Scientist: A tyrosine near the target's C-terminus stands at one edge of this site. The target is a DUF2624 domain-containing protein from Bacillaceae, and the design is a 94-residue minibinder.

Target: MNPIVAHMVNQKLNHLTPEELISLANQHNFPVTMQEATKVVHILRRYKINVNNATQRKTILQAIGQEVNQQKANMIAAMIDDYLNK

Starting design: PSLAEKLSPVFDELVNEMAGRVSPDMTYEEAAALFDEFIASAFKIIAERGEPELARFLRFLLPDSPELKRKTVGVAVKHMLKVKKEKEARGELN

Structure prediction before any mutation:
Amino acid sequence: MNPIVAHMVNQKLNHLTPEELISLANQHNFPVTMQEATKVVHILRRYKINVNNATQRKTILQAIGQEVNQQKANMIAAMIDDYLNK
Amino acid sequence: PSLAEKLSPVFDELVNEMAGRVSPDMTYEEAAALFDEFIASAFKIIAERGEPELARFLRFLLPDSPELKRKTVGVAVKHMLKVKKEKEARGELN
């Protein structure tokens, strides 16, 4: 992956707001409440995001499933994968 | 392929075309202007290829504060300087 692209992706995820997440989810016809988006963002802030770290990705997805909603965790993960990687 | 995987070759092409224009003693203002041109050229390539979803993705990735933009410009210049040095070592720049 081009280093500039990787930086821009990592930087966006490290500063993602609940409002941006809601906007992104609405673009995918997958509504997320402000409360849910806030929880997801709080989980993301536990990590220094590195899109090349598959273990980190799995850990983040498990936390979203446990702390927010398992069904929505899978849909949020699919949306993020569509933007970030396979 | 992911949108990040689709965007990567576009950025690789532009880095290769524009690396000769960076120098280690550029001011931030010069570097930011070059980065803005780089991004505009990326949008032009994406539009020519008819990839509106990729264009929306690039817009989503753009830095949304001066502090974040400075970091992104710094990464871009650092990478372009590396590519410029590699091309000079191979005799590929005039």

Colleague: The structures and effects on binding all come from a prediction model, so they are presumably sensible guesses, but none is measured. Each step alters the template, the best design so far. Residues are the binder's unless I assign them to the target.

Scientist: What do leucine 61 to phenylalanine and valine 75 to methionine do?

Colleague: Predicted affinity is about the same, so the template stays. In helix 3, Phe61 trades target Met8 for Lys12, while Met75 in helix 4 adds target Pro3. Phe60 loses its backbone hydrogen bond to target Lys12, so gains and losses may cancel.

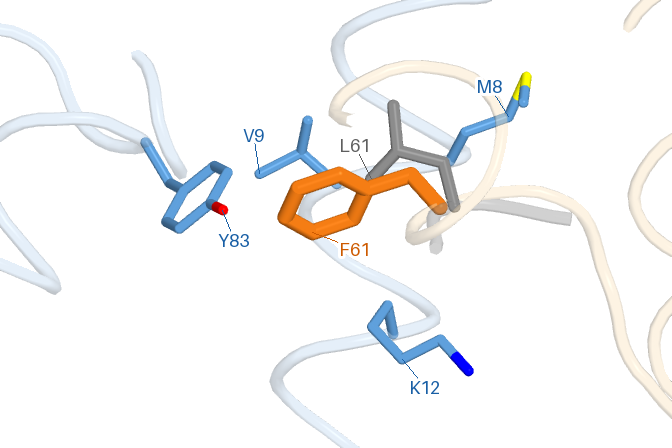
Leucine 61 to phenylalanine, old side chain gray and new orange, with target Met8, Val9, Lys12 and Tyr83 in blue. Here and below, any dashes link polar atoms that lie close in one sampled model; only those that persist from model to model count as bonds in the text.

Scientist: And serine 2 to alanine, phenylalanine 38 to tyrosine, leucine 58 to alanine and alanine 76 to valine?

Colleague: Predicted binding hardly changes. Tyr38 and Val75 join position 76 against target Ile4, while Ala2 loosens from target Asn85 and Ala58 gives up a marginal contact.

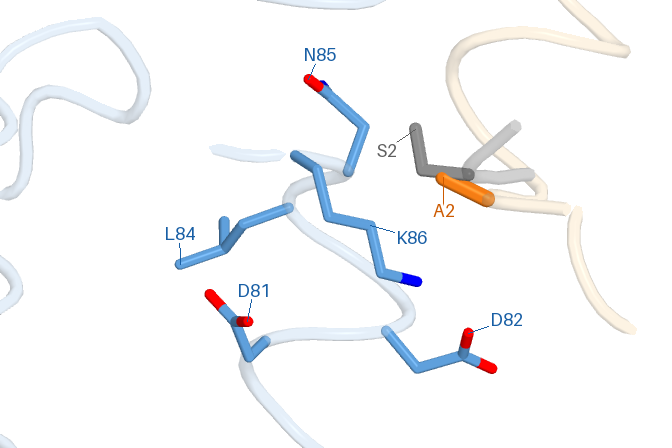
Serine 2 to alanine, with target Asp82, Asn85 and Lys86.

Scientist: Valine 15 to leucine with lysine 71 to tyrosine?

Colleague: The pair is predicted to be neutral. Both positions only graze the target, before and after.

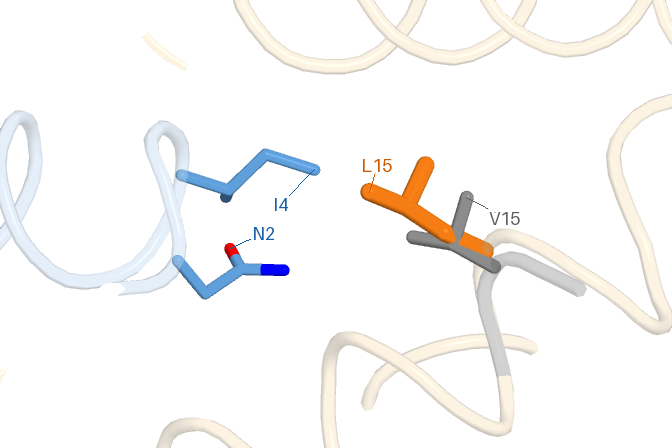
Valine 15 to leucine, with target Asn2 and Ile4.

Scientist: How about leucine 3 to phenylalanine and phenylalanine 60 to leucine?

Colleague: Predicted affinity holds level. Phe3 keeps target Tyr83 but loses the backbone hydrogen bond to target Asp82. Leu60 moves from target Lys12 and Leu16 to that same tyrosine, perhaps compensating.

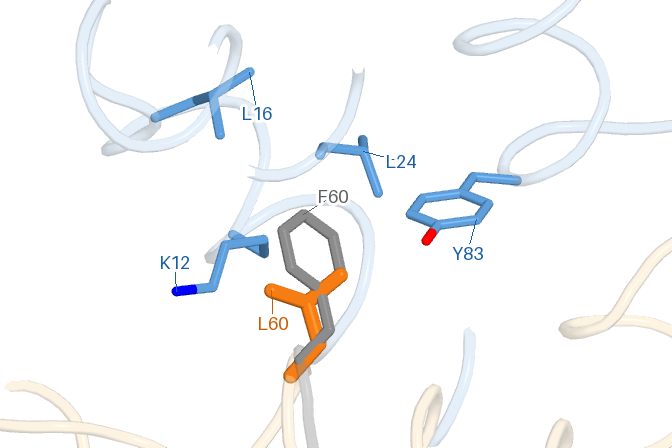
Phenylalanine 60 to leucine, with target Lys12, Leu16, Leu24 and Tyr83.

Scientist: Phenylalanine 11 to asparagine, aspartate 64 to leucine, valine 75 to leucine and alanine 76 to aspartate?

Colleague: These are predicted to impair binding severely, and the binder can no longer be placed reliably. In the template, Phe11 covers target Ile4, Val5 and Met8, Ala76 meets that isoleucine, and Asp64 forms a salt bridge with target Lys12. Polar groups probably suit the greasy patch poorly, and leucine cannot keep the bridge, but no single cause is isolated.

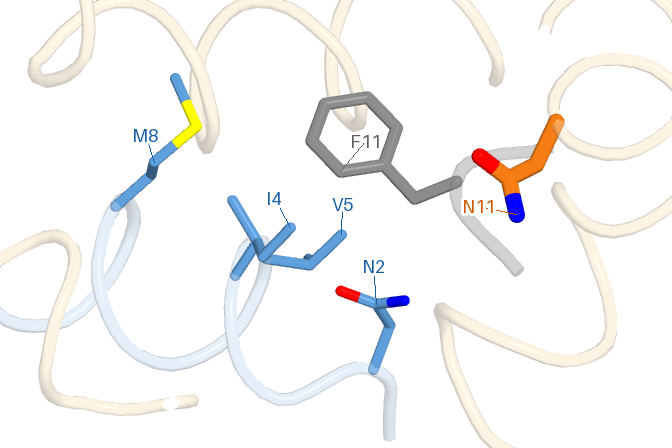
Phenylalanine 11 to asparagine, overlaid on the template's pose, with target Asn2, Ile4, Val5 and Met8.

Scientist: What of alanine 4 to isoleucine, phenylalanine 35 to tyrosine, aspartate 64 to tryptophan and histidine 79 to leucine?

Colleague: Predicted affinity is similar. Trp64 forfeits the salt bridge but also removes a negative charge near target Glu20, possibly an even trade. The other substituted positions keep their contacts.

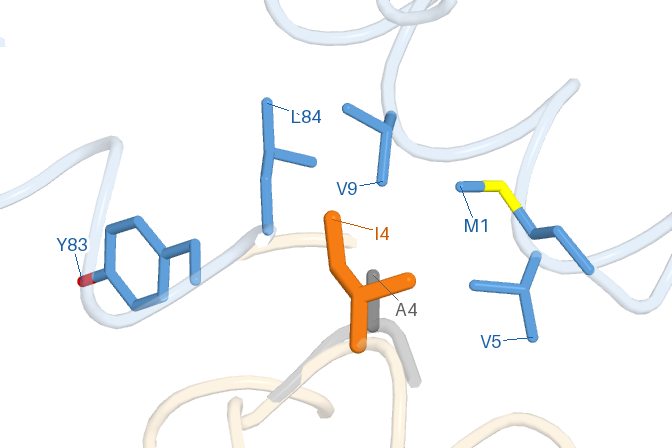
Alanine 4 to isoleucine, with target Met1, Tyr83 and Leu84.

Scientist: Leucine 3 to phenylalanine again, with phenylalanine 11 to alanine?

Colleague: Little change in binding is predicted. Phe3 again lets go of target Asp82. Ala11 in helix 1 touches only target Asn2, while Phe38 settles against target Ile4 and may partly replace the missing ring.

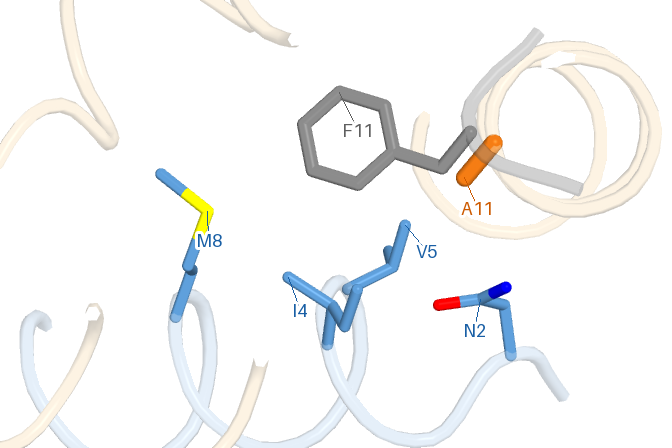
Phenylalanine 11 to alanine, with target Asn2, Ile4, Val5 and Met8.

Scientist: Serine 2 to threonine, phenylalanine 35 to isoleucine, leucine 58 to valine and histidine 79 to tyrosine?

Colleague: Predicted affinity is essentially unchanged, and the starting design remains the template. Thr2 shifts from target Asn85 to Asp82, positions 35 and 58 lose glancing contact with target Met8, and Tyr79 still covers target Pro3 and Ile4.

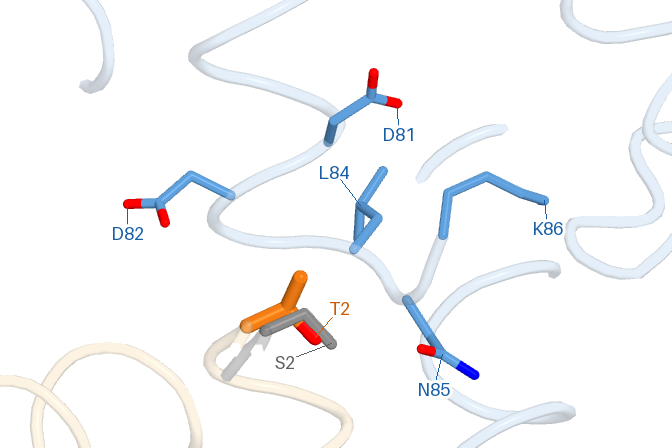
Serine 2 to threonine, with target Asp82, Leu84 and Asn85.

Scientist: What about leucine 61 to asparagine with alanine 76 to valine?

Colleague: This is predicted to improve binding and becomes the template. Asn61 leaves target Met8 and Val9 to hydrogen-bond with target Tyr83. Val76 offers target Ile4 more nonpolar surface, and Val75 joins it. Val76 also appears in an earlier neutral step, so neither substitution earns sole credit.

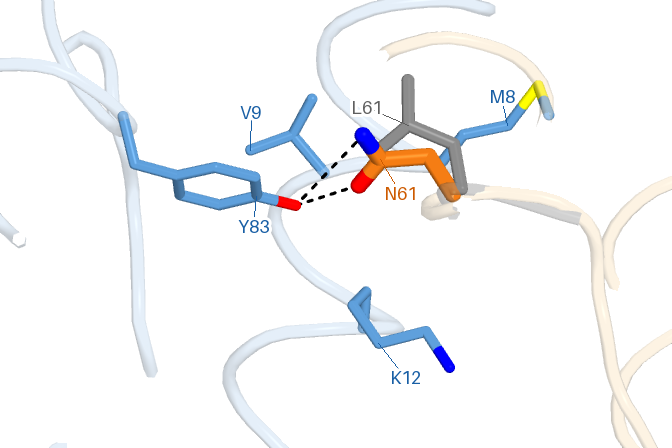
Leucine 61 to asparagine, with target Met8, Val9, Lys12 and Tyr83.

Scientist: Serine 8 to histidine and glutamate 53 to tryptophan?

Colleague: Predicted binding stays about level. His8 preserves the hydrogen bond to the backbone of target Asn2, and Trp53 reaches target Gln27 without evident benefit.

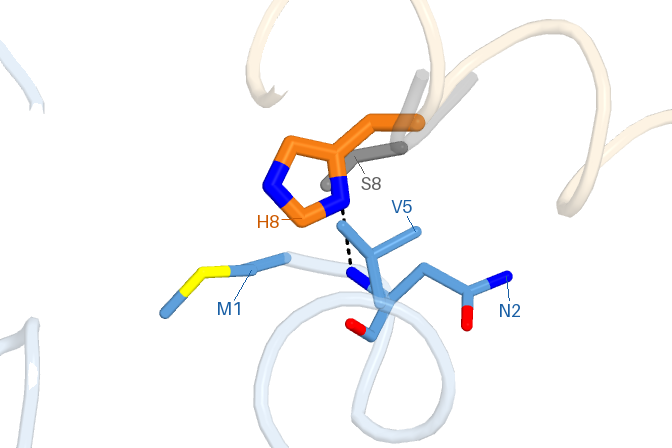
Serine 8 to histidine, with target Met1, Asn2 and Val5.

Scientist: And aspartate 12 to asparagine with asparagine 61 to leucine?

Colleague: Predicted affinity is higher, and both enter the template. Asn12 keeps the hydrogen bond to target Asn2 without a charge. Leu61 returns from target Tyr83 to Met8 and Val9, while Leu3 and the Ala4 backbone regain that tyrosine. Only Asn12 and Val76 now differ from the start, so they appear helpful together.

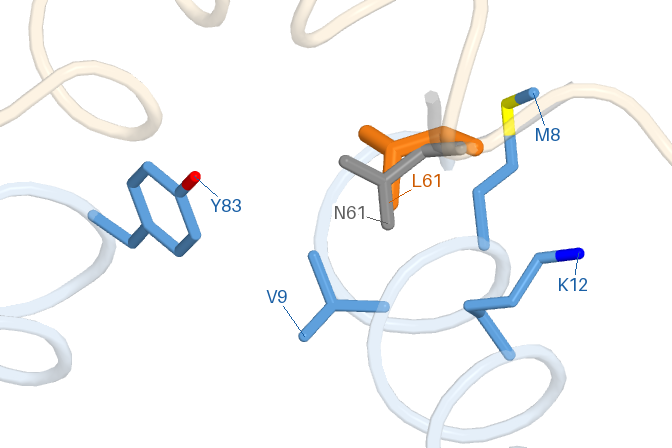
Asparagine 61 to leucine, with target Met8, Val9, Lys12 and Tyr83.

Scientist: Leucine 3 to proline and leucine 61 to lysine?

Colleague: They are predicted to impair binding. Proline has no amide hydrogen to donate, and the backbone bonds from positions 3 and 4 to target Asp82 and Tyr83 disappear. Lys61 gains a hydrogen bond to the backbone of target Leu84 but brings charge near nonpolar residues. Either could be costly.

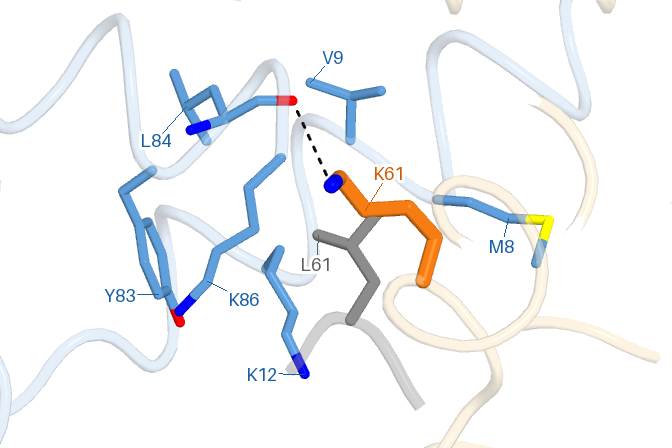
Leucine 61 to lysine, with target Met8, Val9, Lys12 and Leu84.

Scientist: How do asparagine 12 to serine and proline 63 to tyrosine fare?

Colleague: Predicted affinity is lower. Ser12 still bonds to target Asn2 and Tyr63 only brushes target Gln11, but Asp64 loses its salt bridge. The proline may help shape that loop.

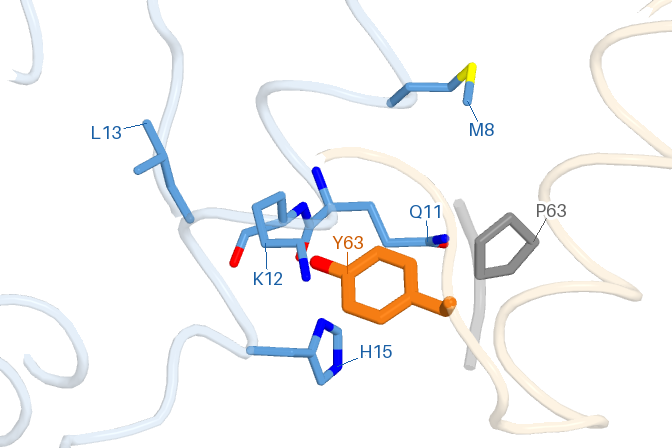
Proline 63 to tyrosine, with target Met8, Gln11 and Lys12.

Scientist: Asparagine 12 to threonine, phenylalanine 38 to lysine, leucine 58 to isoleucine and threonine 72 to leucine?

Colleague: Predicted affinity is far lower. Thr12 keeps its hydrogen bond, but Leu72 lacks the hydroxyl for bonding to target His7 and Gln11. Positions 38 and 58 have little target contact and might instead disturb the binder's core. The blame cannot be divided.

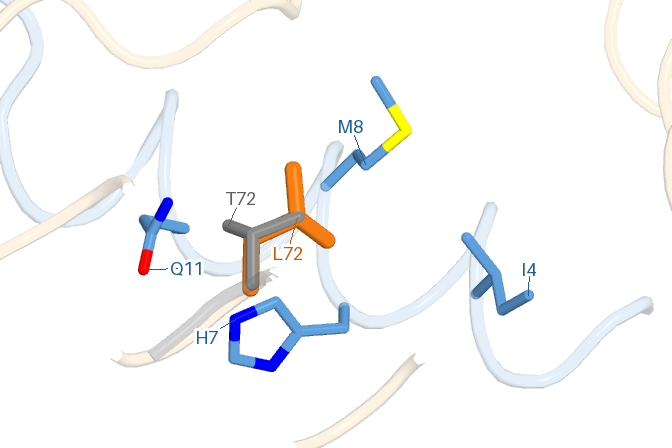
Threonine 72 to leucine, with target Ile4, His7, Met8 and Gln11.

Scientist: Serine 2 to phenylalanine with phenylalanine 57 to tyrosine?

Colleague: That pair is predicted to impair binding greatly. Tyr57 stays against target Tyr83, but Phe2 leaves target Leu84 and Asn85, and Leu3 and Ala4 lose contacts with the target tyrosine. A bulky ring may unseat the binder's N-terminus, though the new hydroxyl could also contribute.

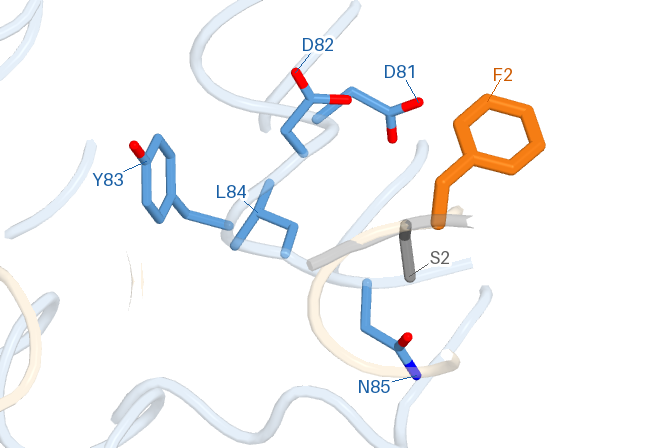
Serine 2 to phenylalanine, with target Tyr83, Leu84 and Asn85.

Scientist: What about proline 1 to methionine, proline 9 to glutamate, glycine 50 to lysine and glycine 74 to aspartate?

Colleague: Together they are predicted to improve binding, and all join the template. Contacts don't explain it: Met1 just brushes target Lys86, and the others make no lasting contact. Replacing proline and glycine within helices may steady the fold.

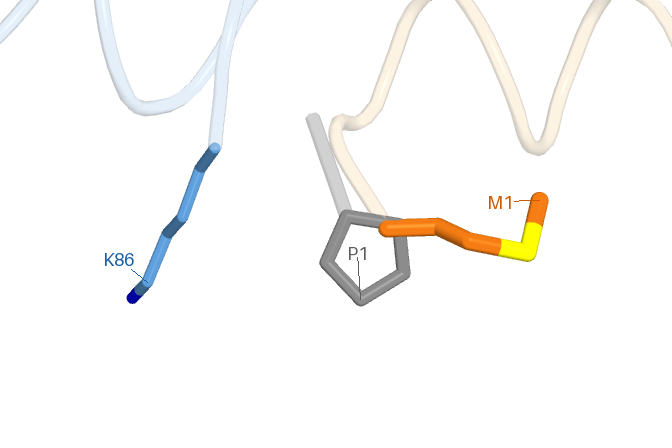
Proline 1 to methionine, with target Lys86.

Scientist: Leucine 61 to isoleucine and lysine 71 to arginine?

Colleague: No real shift in affinity is predicted. Both conserve the chemistry, with Ile61 still against target Met8 and Val9 and Arg71 still peripheral.

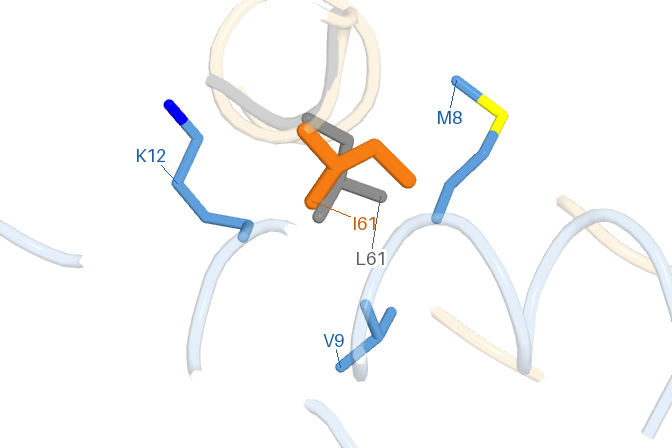
Leucine 61 to isoleucine, with target Met8, Val9 and Lys12.

Scientist: Serine 2 to phenylalanine, serine 8 to methionine, phenylalanine 60 to tyrosine and leucine 61 to tryptophan?

Colleague: Predicted affinity is much lower. Phe2 loses serine's hydrogen bonds to target Leu84 and Lys86, and neighbouring backbone bonds to target Tyr83 vanish, echoing the earlier Phe2 step. Other causes are possible: binder Met8 drops the bond to target Asn2, Tyr60 leaves target Leu16 and Leu24, and Trp61 adds bulk against target Lys12.

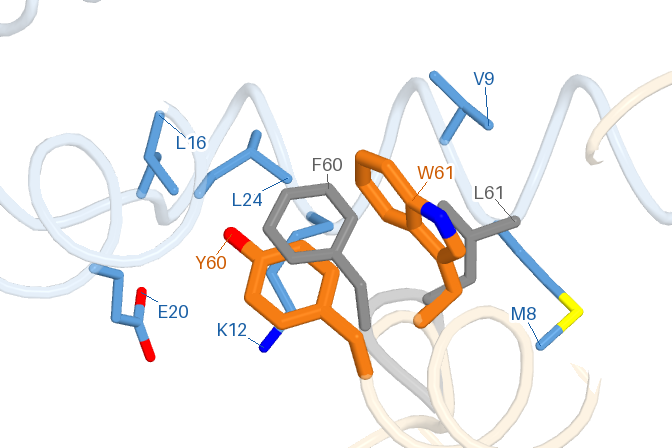
Phenylalanine 60 to tyrosine and leucine 61 to tryptophan, with target Met8, Val9, Lys12, Leu16 and Leu24.

Scientist: And phenylalanine 60 to tyrosine with valine 76 to glutamate?

Colleague: This is predicted to impair binding. Tyr60 keeps its backbone hydrogen bond but no longer lies against target Lys12 and Leu16, and Glu76 sets a charge against target Ile4. Both add polarity at hydrophobic contacts, so either may be responsible.

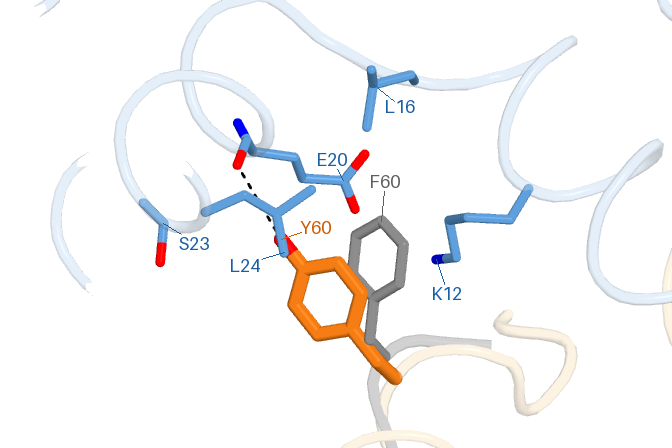
Phenylalanine 60 to tyrosine, with target Lys12, Leu16, Glu20 and Leu24.

Scientist: Which design comes out best?

Colleague: The template carrying Met1, Glu9, Asn12, Lys50, Asp74 and Val76. Its predicted affinity is far higher than the starting design's, and its interface is modelled with confidence.

Final design: MSLAEKLSEVFNELVNEMAGRVSPDMTYEEAAALFDEFIASAFKIIAERKEPELARFLRFLLPDSPELKRKTVDVVVKHMLKVKKEKEARGELN

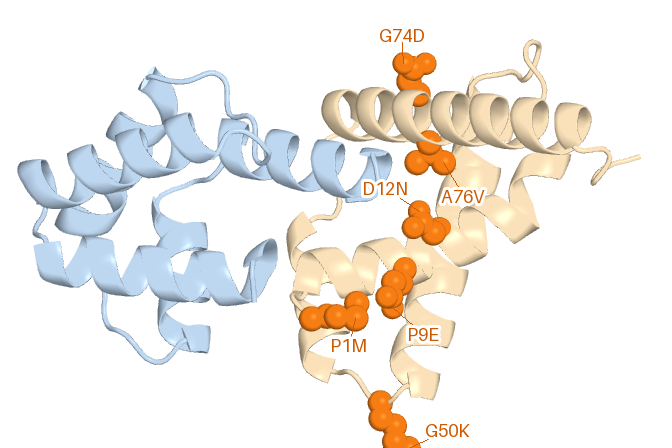
The final complex, target pale blue and binder pale orange, with side chains that differ from the start as orange spheres.

Scientist: So what does this target want from a binder?

Colleague: The predictions favor nonpolar side chains along its first helix and just beyond: valine at 76 against target Ile4, leucine or isoleucine at 61 against target Met8 and Val9, and phenylalanine at 60 near target Leu16, though leucine is tolerated there. Phe11 also covers that helix, but its ring seems dispensable. Around this patch they favor neutral hydrogen bonders, Asn12 for target Asn2 and Thr72 for target His7 and Gln11. A small residue at 2 appears to let the binder's backbone pair with the target's around Tyr83, and helix-friendly residues away from the interface may help.

They argue against phenylalanine at 2, proline at 3, charge at 61 or 76, and replacing Pro63 or Thr72. Each warning comes from combined substitutions, so each remains an inference.